The target was arsenate reductase from Streptomyces.

Target sequence: MEDGFSRTVGGMEIWINPACSKCRSAIELLDAEGADYTVRRYLEDVPSEDEIRDVLERLGLEPWDITRTQEAVAKELGVKEWPRDESSRDRWVKALAEHPKLIQRPIITADDGTAVVGRTDEAVRDAASRVES

Starting antibody Fv: VH: QVQLVESGGGLIQPGGSLRLSCAASGFTISSREVSWVRQAPGKGLEWVSVIDEDGSTSYADSVKGRFTISRDNSKNTLYLQMNSLRAEDTAVYYCARDLKVFNNLAYWGQGTLVTVSS VL: QSALTQPPSASGSPGQSVTISCTGTSSEIGNTNGISWYQQHPGKAPKLMIYEVSTRFSGVPDRFSGSKSGNTASLTVSGLQAEDEADYYCSSYIKSSKSYVFGGGTKLTVL

The predicted pose of the binder on its target:
Amino acid sequence: MEDGFSRTVGGMEIWINPACSKCRSAIELLDAEGADYTVRRYLEDVPSEDEIRDVLERLGLEPWDITRTQEAVAKELGVKEWPRDESSRDRWVKALAEHPKLIQRPIITADDGTAVVGRTDEAVRDAASRVES
Amino acid sequence: QVQLVESGGGLIQPGGSLRLSCAASGFTISSREVSWVRQAPGKGLEWVSVIDEDGSTSYADSVKGRFTISRDNSKNTLYLQMNSLRAEDTAVYYCARDLKVFNNLAYWGQGTLVTVSS
Amino acid sequence: QSALTQPPSASGSPGQSVTISCTGTSSEIGNTNGISWYQQHPGKAPKLMIYEVSTRFSGVPDRFSGSKSGNTASLTVSGLQAEDEADYYCSSYIKSSKSYVFGGGTKLTVL
């Protein structure tokens, strides 16, 4: 499967909202360190359910762990009341794909294929240090 | 460490030609939008030219047809070929690189002086 | 393309605030967020201070802030310190021509 799960040659990928301060901080830090990375503007180039499942696997997280529950759409859907178990996982993934504003950002897929949610300088530096051996 | 180092400046007569170089280290030059910006002595900043990741170029009107921006990816180096030089081209020439995603000039070299005088 | 309009000079006493204006057209200022501010000390390269109207670049003290209203962008330096004495340039990115335009520069003097 090439299209939905392609990794960009030469390293890391970051899912960003350019208006988000944590995304701007991550970009500044990666740029200062000379990192080679690609950018996905996930609100414009919306990830599919399969892409979200792949990212969750790389993160080692569940979909509710990366859901922004303070968003208006999260409150409309009542996601805080949803079960957080294996049988409900597909429901959560579908919500993230249908409402990408729910996705916590930035998400950085490191060069070794693992991922982090890059909301601190430490997390961003850690992702940048993870290189393929 | 991201670093940009300009070279190739000097004294040249009007009508002459000169090629400036900007050696990049700590990043791949073809991965970013890189510009030349100049500053005449005692004057303000003037954007000169840009080359983007795809190799597309743009120039200030004051230099179109006389200056050519290019790069050599194997040397990780940006160039500015300056032809038909005029006295008003006298300036310190900087290369500068953006932040990814944003249109700004986040990293600058220290500049190289070009003096066009008879 | 013409320079954006800045006052040629500004001044303030240590600890005070100074605001430097940068005026252009709606396509240069009013309708874009690609507005930046640069500080330049004598003999040195410019240094990015603010981008996207109001975002401080990494390492820039929070006494520097940016804003815009209509076709005027503003850089405010509060708590003035001696090292803030420098030239300040605004810039705008012009997407249609893939080019930058700078203001004429403002010499800030700390009295």
């Amino acid at each position: 499967m090439e299209d939905g799960f392609s990794r960009t040659v030469g390293g890391m990928e970051i899912w960003i909202n350019p208006a988000c301060s944590k995304c701007r901080s991550a970009i500044e830090l990666l740029d200062a360190e000379g990192a080679d990375y690609t950018v996905r503007r996930y609100l414009e180039d919306v990830p599919s359910e399969d892409e979200i499942r792949d990212v969750l696997e790389r993160l080692g997280l569940e979909p509710w762990d990366i859901t922004r529950t303070q968003e208006a759409v999260a409150k409309e859907l009542g996601v805080k009341e949803w079960p957080r178990d294996e049988s409900s996982r597909d429901r959560w993934v579908k919500a993230l794909a249908e409402h990408p504003k729910l996705i916590q950002r930035p998400i950085i897929t490191a060069d070794d294929g693992t991922a982090v949610v890059g909301r601190t300088d430490e997390a961003v530096r850690d992702a940048a240090s993870r290189v393929e051996s | 460490q991201v670093q940009l180092v300009e070279s190739g400046g000097g004294l040249i007569q009007p009508g002459g030609s000169l090629r400036l170089s900007c050696a990049a280290s700590g990043f791949t030059i073809s991965s970013r939008e890189v510009s030349w910006v100049r500053q005449a002595p005692g004057k303000g900043l003037e954007w000169v030219s840009v080359i983007d990741e795809d190799g597309s170029t743009s120039y200030a009107d004051s230099v179109k047809g006389r200056f050519t921006i290019s790069r050599d990816n194997s040397k990780n180096t940006l160039y500015l070929q300056m032809n038909s030089l005029r006295a008003e081209d006298t300036a310190v020439y900087y290369c500068a690189r953006d932040l990814k995603v944003f249109n700004n000039l986040a990293y600058w070299g220290q500049g190289t002086l070009v003096t066009v005088s008879s | 393309q013409s320079a954006l309009t800045q006052p040629p000079s500004a001044s303030g006493s240590p600890g005070q605030s100074v605001t430097i204006s940068c005026t252009g057209t709606s396509s240069e200022i009013g309708n874009t967020n690609g507005i930046s501010w640069y500080q330049q000390h004598p003999g040195k390269a410019p240094k990015l201070m603010i981008y996207e109207v109001s975002t401080r670049f990494s390492g820039v003290p929070d006494r520097f802030s940016g804003s815009k209203s209509g076709n005027t962008a503003s850089l405010t330096v509060s708590g003035l310190q001696a090292e803030d004495e420098a030239d300040y340039y605004c810039s705008s990115y012009i997407k249609s021509s893939k080019s930058y335009v700078f203001g004429g520069g403002t010499k800030l003097t700390v009295l």

All structures and binding effects here were computed, not measured.

## Candidate 1

The first mutation was L:Y51S (H: and L: mark the binder's heavy and light chains, each numbered sequentially; target residues have no prefix). This framework tyrosine lay against the helical residue E28 and hydrogen-bonded to it. Predicted affinity was far lower than for the starting design, which remained the template, the best design so far. No reliable pose emerged, but serine was probably too short to replace either contact.

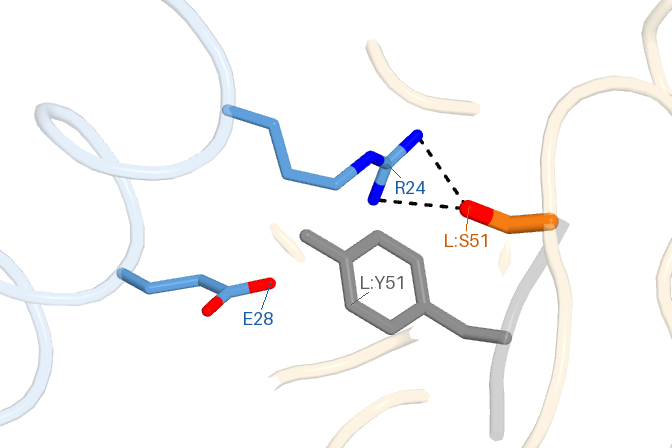
L:Y51S near R24 and E28, with the old side chain gray, the new one orange and target residues blue. These views use one predicted model apiece and draw its polar contacts as dashes; the discussion ignores those that don't recur across predictions.

## Candidate 2

H:R32S replaced a CDR-H1 arginine that formed a salt bridge with D31, and L:E52D shortened a CDR-L2 glutamate resting on R24. The pair came out behind the template in the prediction. Neither new residue kept a steady target contact, plausibly for lack of reach. The pose shifted: H:T28 gained a hydrogen bond to D36, while H:K100 lost its backbone bond to D31 and bonded to the Y37 backbone instead.

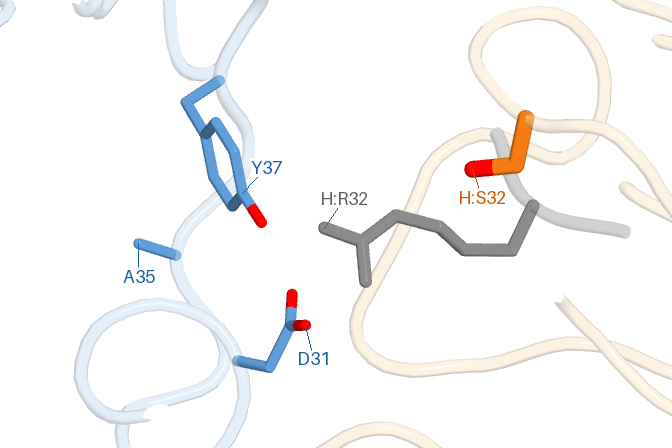
H:R32S with target residues D31, A35 and Y37.

## Candidate 3

H:K100L changed a CDR-H3 lysine that lay across Y37 and V39 and hydrogen-bonded to D31 through its backbone. It was predicted to destabilize the complex severely, and no dependable pose was found. Leucine could in principle make the same backbone bond, so its branched shape or missing charge may have been the problem.

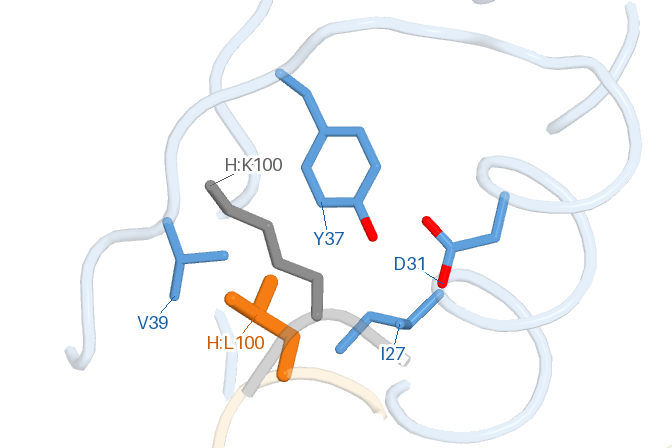
H:K100L with target residues I27, D31, Y37 and V39.

## Candidate 4

H:R32Y exchanged the arginine paired with D31 for tyrosine, while L:F57Y added a hydroxyl to a CDR-L2 ring touching E28. This candidate underperformed badly in silico. Without a trustworthy pose or separate tests, the loss could not be assigned to either mutation.

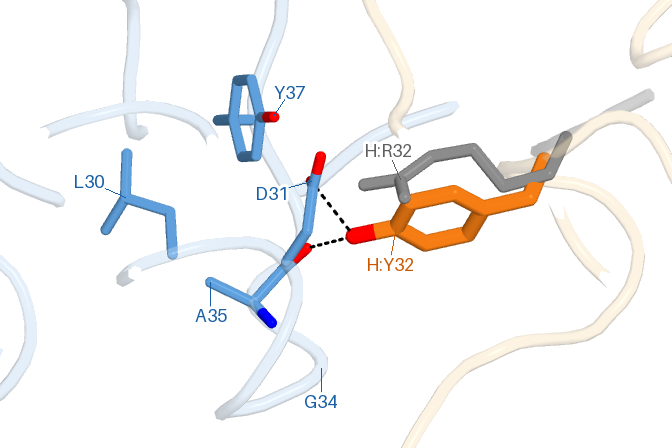
H:R32Y with target residues L30, D31, G34, A35 and Y37.

## Candidate 5

H:G26S altered a CDR-H1 glycine that grazed G34, and H:D54G removed a CDR-H2 aspartate with no lasting target contact. Predicted affinity was higher, and this became the template. H:S26 only brushed E33 and G34, and H:G54 stayed out of steady contact, so the contacts did not explain the gain. Loop conformation or reduced negative charge against an acidic site might have contributed.

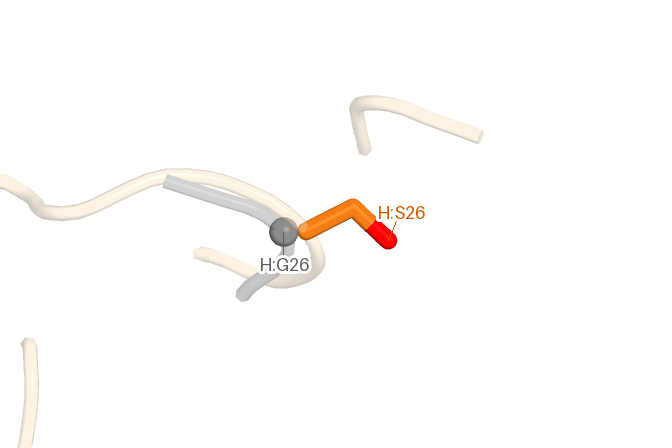
H:G26S, with no target residue near enough to draw.

## Candidate 6

H:D98Y placed a large ring in CDR-H3, where aspartate had made only glancing contact with D31. It came out far behind in the prediction and could not be placed reliably on the target. The added bulk may have distorted the loop just before H:L99 through H:F102, all of which contacted the target.

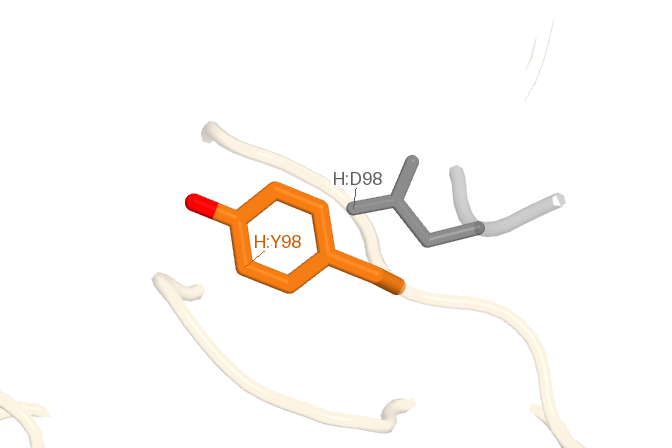
H:D98Y, with no target residue close enough to show.

## Candidate 7

H:S31I changed a CDR-H1 serine that skimmed D36, and L:Y51A removed the ring and hydroxyl holding E28. Predicted affinity was much lower, and the binding mode was uncertain. Given candidate 1, losing the tyrosine was the likelier cause, although the isoleucine was not tested alone.

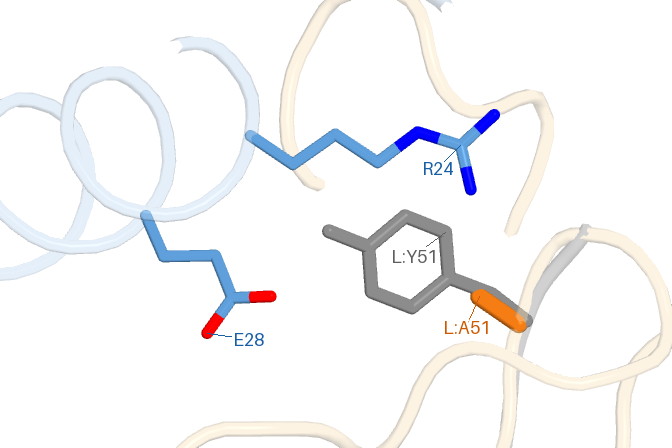
L:Y51A laid onto the earlier design's pose, beside target residues R24 and E28.

## Candidate 8

H:S26G reverted the serine bordering E33 and G34, H:R32Y replaced the salt-bridge partner of D31, and L:F57L swapped the ring on E28 for leucine. Together they were predicted to destabilize the complex greatly. No credible pose resulted. Like candidate 4, this changed H:R32 and L:F57 together, leaving their effects entangled.

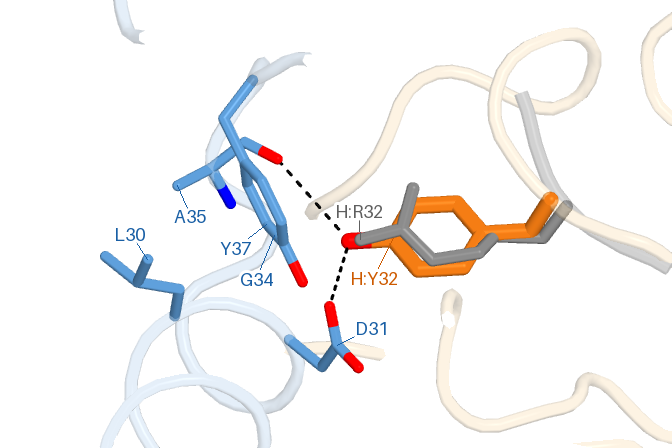
H:R32Y among target residues L30, D31, G34, A35 and Y37.

## Candidate 9

H:Y107F removed the hydroxyl from a CDR-H3 tyrosine that sat on D31 and A32 and hydrogen-bonded to the A32 backbone. It outperformed the template in silico and was carried forward. Phenylalanine kept both packing contacts, although H:V2 stopped packing against A32. The ring seemed to be the useful part; a hydrogen bond does not always repay the cost of stripping water from its partners.

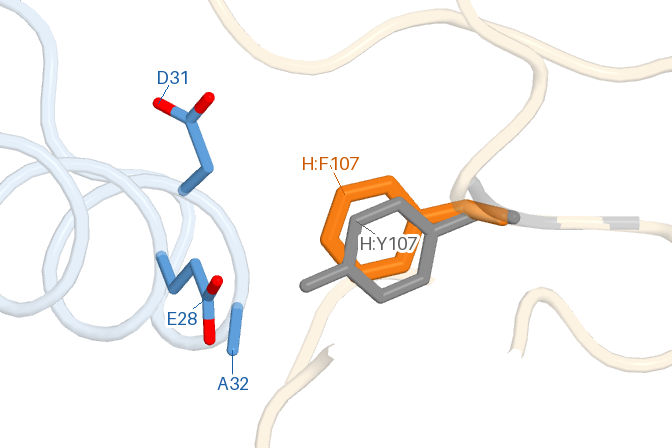
H:Y107F with target residues E28, D31 and A32.

## Candidate 10

H:R32Y and H:R97N replaced the CDR-H1 and CDR-H3 arginines salt-bridged to D31, while H:D98S replaced the aspartate lightly touching it. The combination came out far ahead in the prediction and became the template.

H:Y32 both packed against D31 and hydrogen-bonded to it, whereas H:N97 and H:S98 made no persistent target contact. H:T28 gained a hydrogen bond to D36, and H:V2 traded a backbone bond with A32 for packing. Changing H:R97 and H:D98 together may have let the loops settle around the tyrosine, but no mutation was isolated. Unlike candidates 4 and 8, this one also retained L:F57, which could equally explain why H:R32Y fared differently.

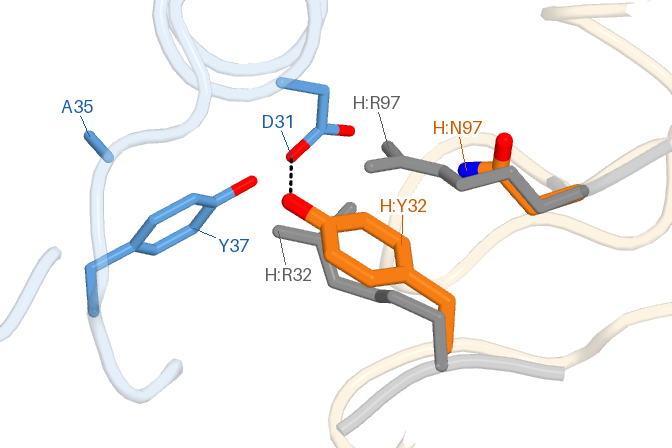
H:R32Y and H:R97N with target residues D31, A35 and Y37.

## Candidate 11

H:F107Y returned the hydroxyl to the ring covering D31 and A32. Predicted affinity was essentially unchanged, and the template kept phenylalanine. Tyrosine touched A32 without recovering its earlier hydrogen bond. The hydroxyl thus offered no apparent benefit in either background, and its penalty seemed to depend on the surroundings.

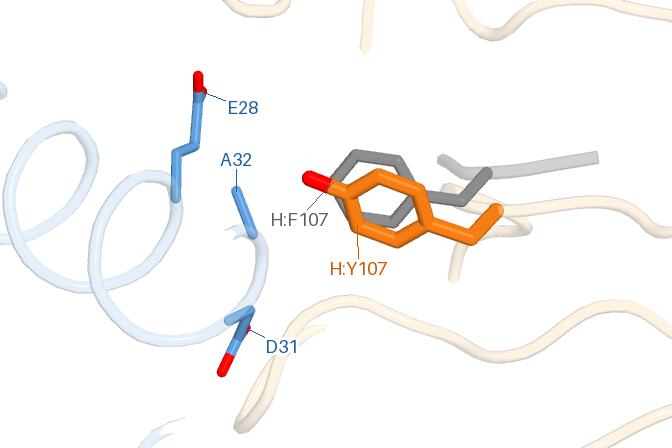
H:F107Y with target residues E28, D31 and A32.

## Candidate 12

H:Y32R replaced the tyrosine engaging D31, and L:T55W enlarged a CDR-L2 threonine hydrogen-bonded to R24. The pair underperformed the template in silico. H:R32 formed a salt bridge with D31 and bonded to the A35 backbone, while L:W55 spread over P18, A19 and R24. However, the threonine's hydrogen bond was gone, and L:E52 lost its packing and salt bridge with R24. Those losses may have outweighed the new contacts, though removing H:Y32 could also have mattered.

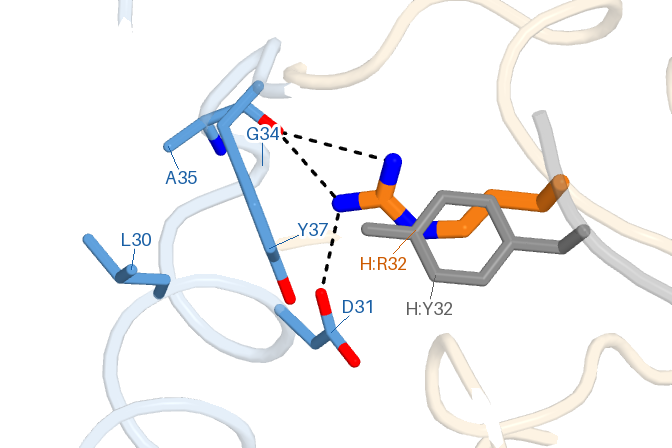
H:Y32R with target residues L30, D31, G34, A35 and Y37.

## Candidate 13

L:Y51H and L:F57W changed both aromatic residues lying against E28, including the tyrosine hydrogen-bonded to it. They were predicted to destabilize the complex strongly. In a shifted pose, L:H51 met P18 and L:W57 met R24. L:E52 gained a salt bridge with R41, but H:V2, H:T28 and H:L99 lost contacts with A32, D36 and D31, respectively. The original rings probably helped position the whole antibody.

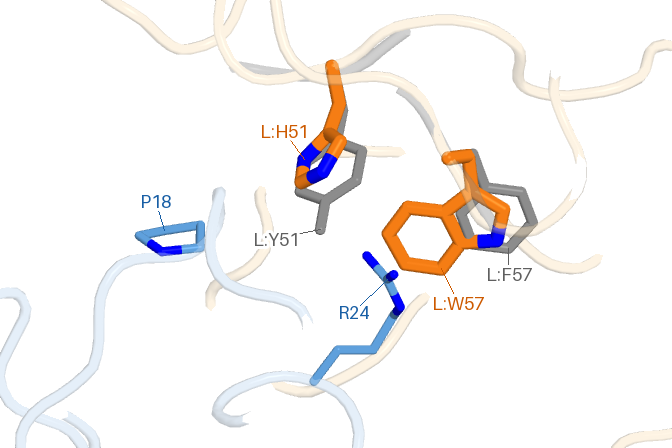
L:Y51H and L:F57W near target residues P18 and R24, with the old binder laid onto the new pose.

## Candidate 14

L:Y51K put lysine in place of the tyrosine holding E28, and L:T55H replaced the threonine bonded to R24. Predicted affinity was far lower. L:K51 formed a salt bridge with E28 but brought its positive charge close to R24. L:H55 touched and hydrogen-bonded to R24, while L:E52 lost its packing and salt bridge there. Repulsion and crowding around R24 plausibly cost more than the new ion pair supplied.

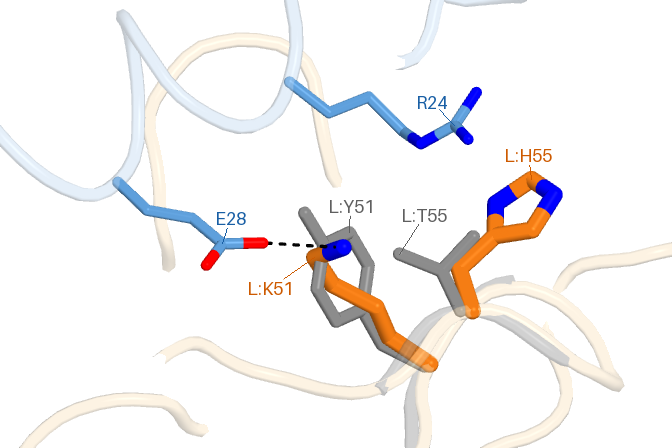
L:Y51K and L:T55H with target residues R24 and E28.

## What the predictions favored

Candidate 10 was the best overall, far ahead of the start in predicted affinity. It carried H:G26S, H:R32Y, H:D54G, H:R97N, H:D98S and H:Y107F, with the light chain unchanged.

Final sequences: VH: QVQLVESGGGLIQPGGSLRLSCAASSFTISSYEVSWVRQAPGKGLEWVSVIDEGGSTSYADSVKGRFTISRDNSKNTLYLQMNSLRAEDTAVYYCANSLKVFNNLAFWGQGTLVTVSS VL: QSALTQPPSASGSPGQSVTISCTGTSSEIGNTNGISWYQQHPGKAPKLMIYEVSTRFSGVPDRFSGSKSGNTASLTVSGLQAEDEADYYCSSYIKSSKSYVFGGGTKLTVL

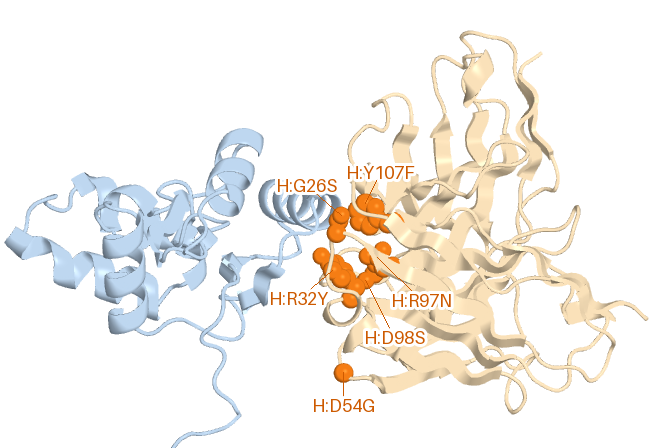
The final complex, with the target pale blue, the binder pale orange and side chains differing from the start as orange spheres.

The predictions favored aromatic packing and neutral hydrogen-bond donors around the acidic residues of the target helix: L:Y51 and L:F57 at E28, H:Y32 at D31, and a ring at H:107 over A32, with no need for a hydroxyl there. H:Y32 did well alongside small polar residues at H:97 and H:98. R24 suited the long acidic L:E52 and the small polar L:T55.

In CDR-H3, the favored design kept hydrophobic H:L99 on the helix, H:V101 against I16, V39 and R41, H:F102 against P18 and R24, and the long, flexible H:K100 across Y37 and V39.

The predictions argued against leucine at H:100, tyrosine at H:98 and disturbing the partners of R24. Every candidate that altered L:Y51 or L:F57 fell far behind, although L:F57 was never changed alone. Salt bridges to E28 or D31 were not enough to raise predicted affinity, so they were a poor reason to give up a well-placed ring.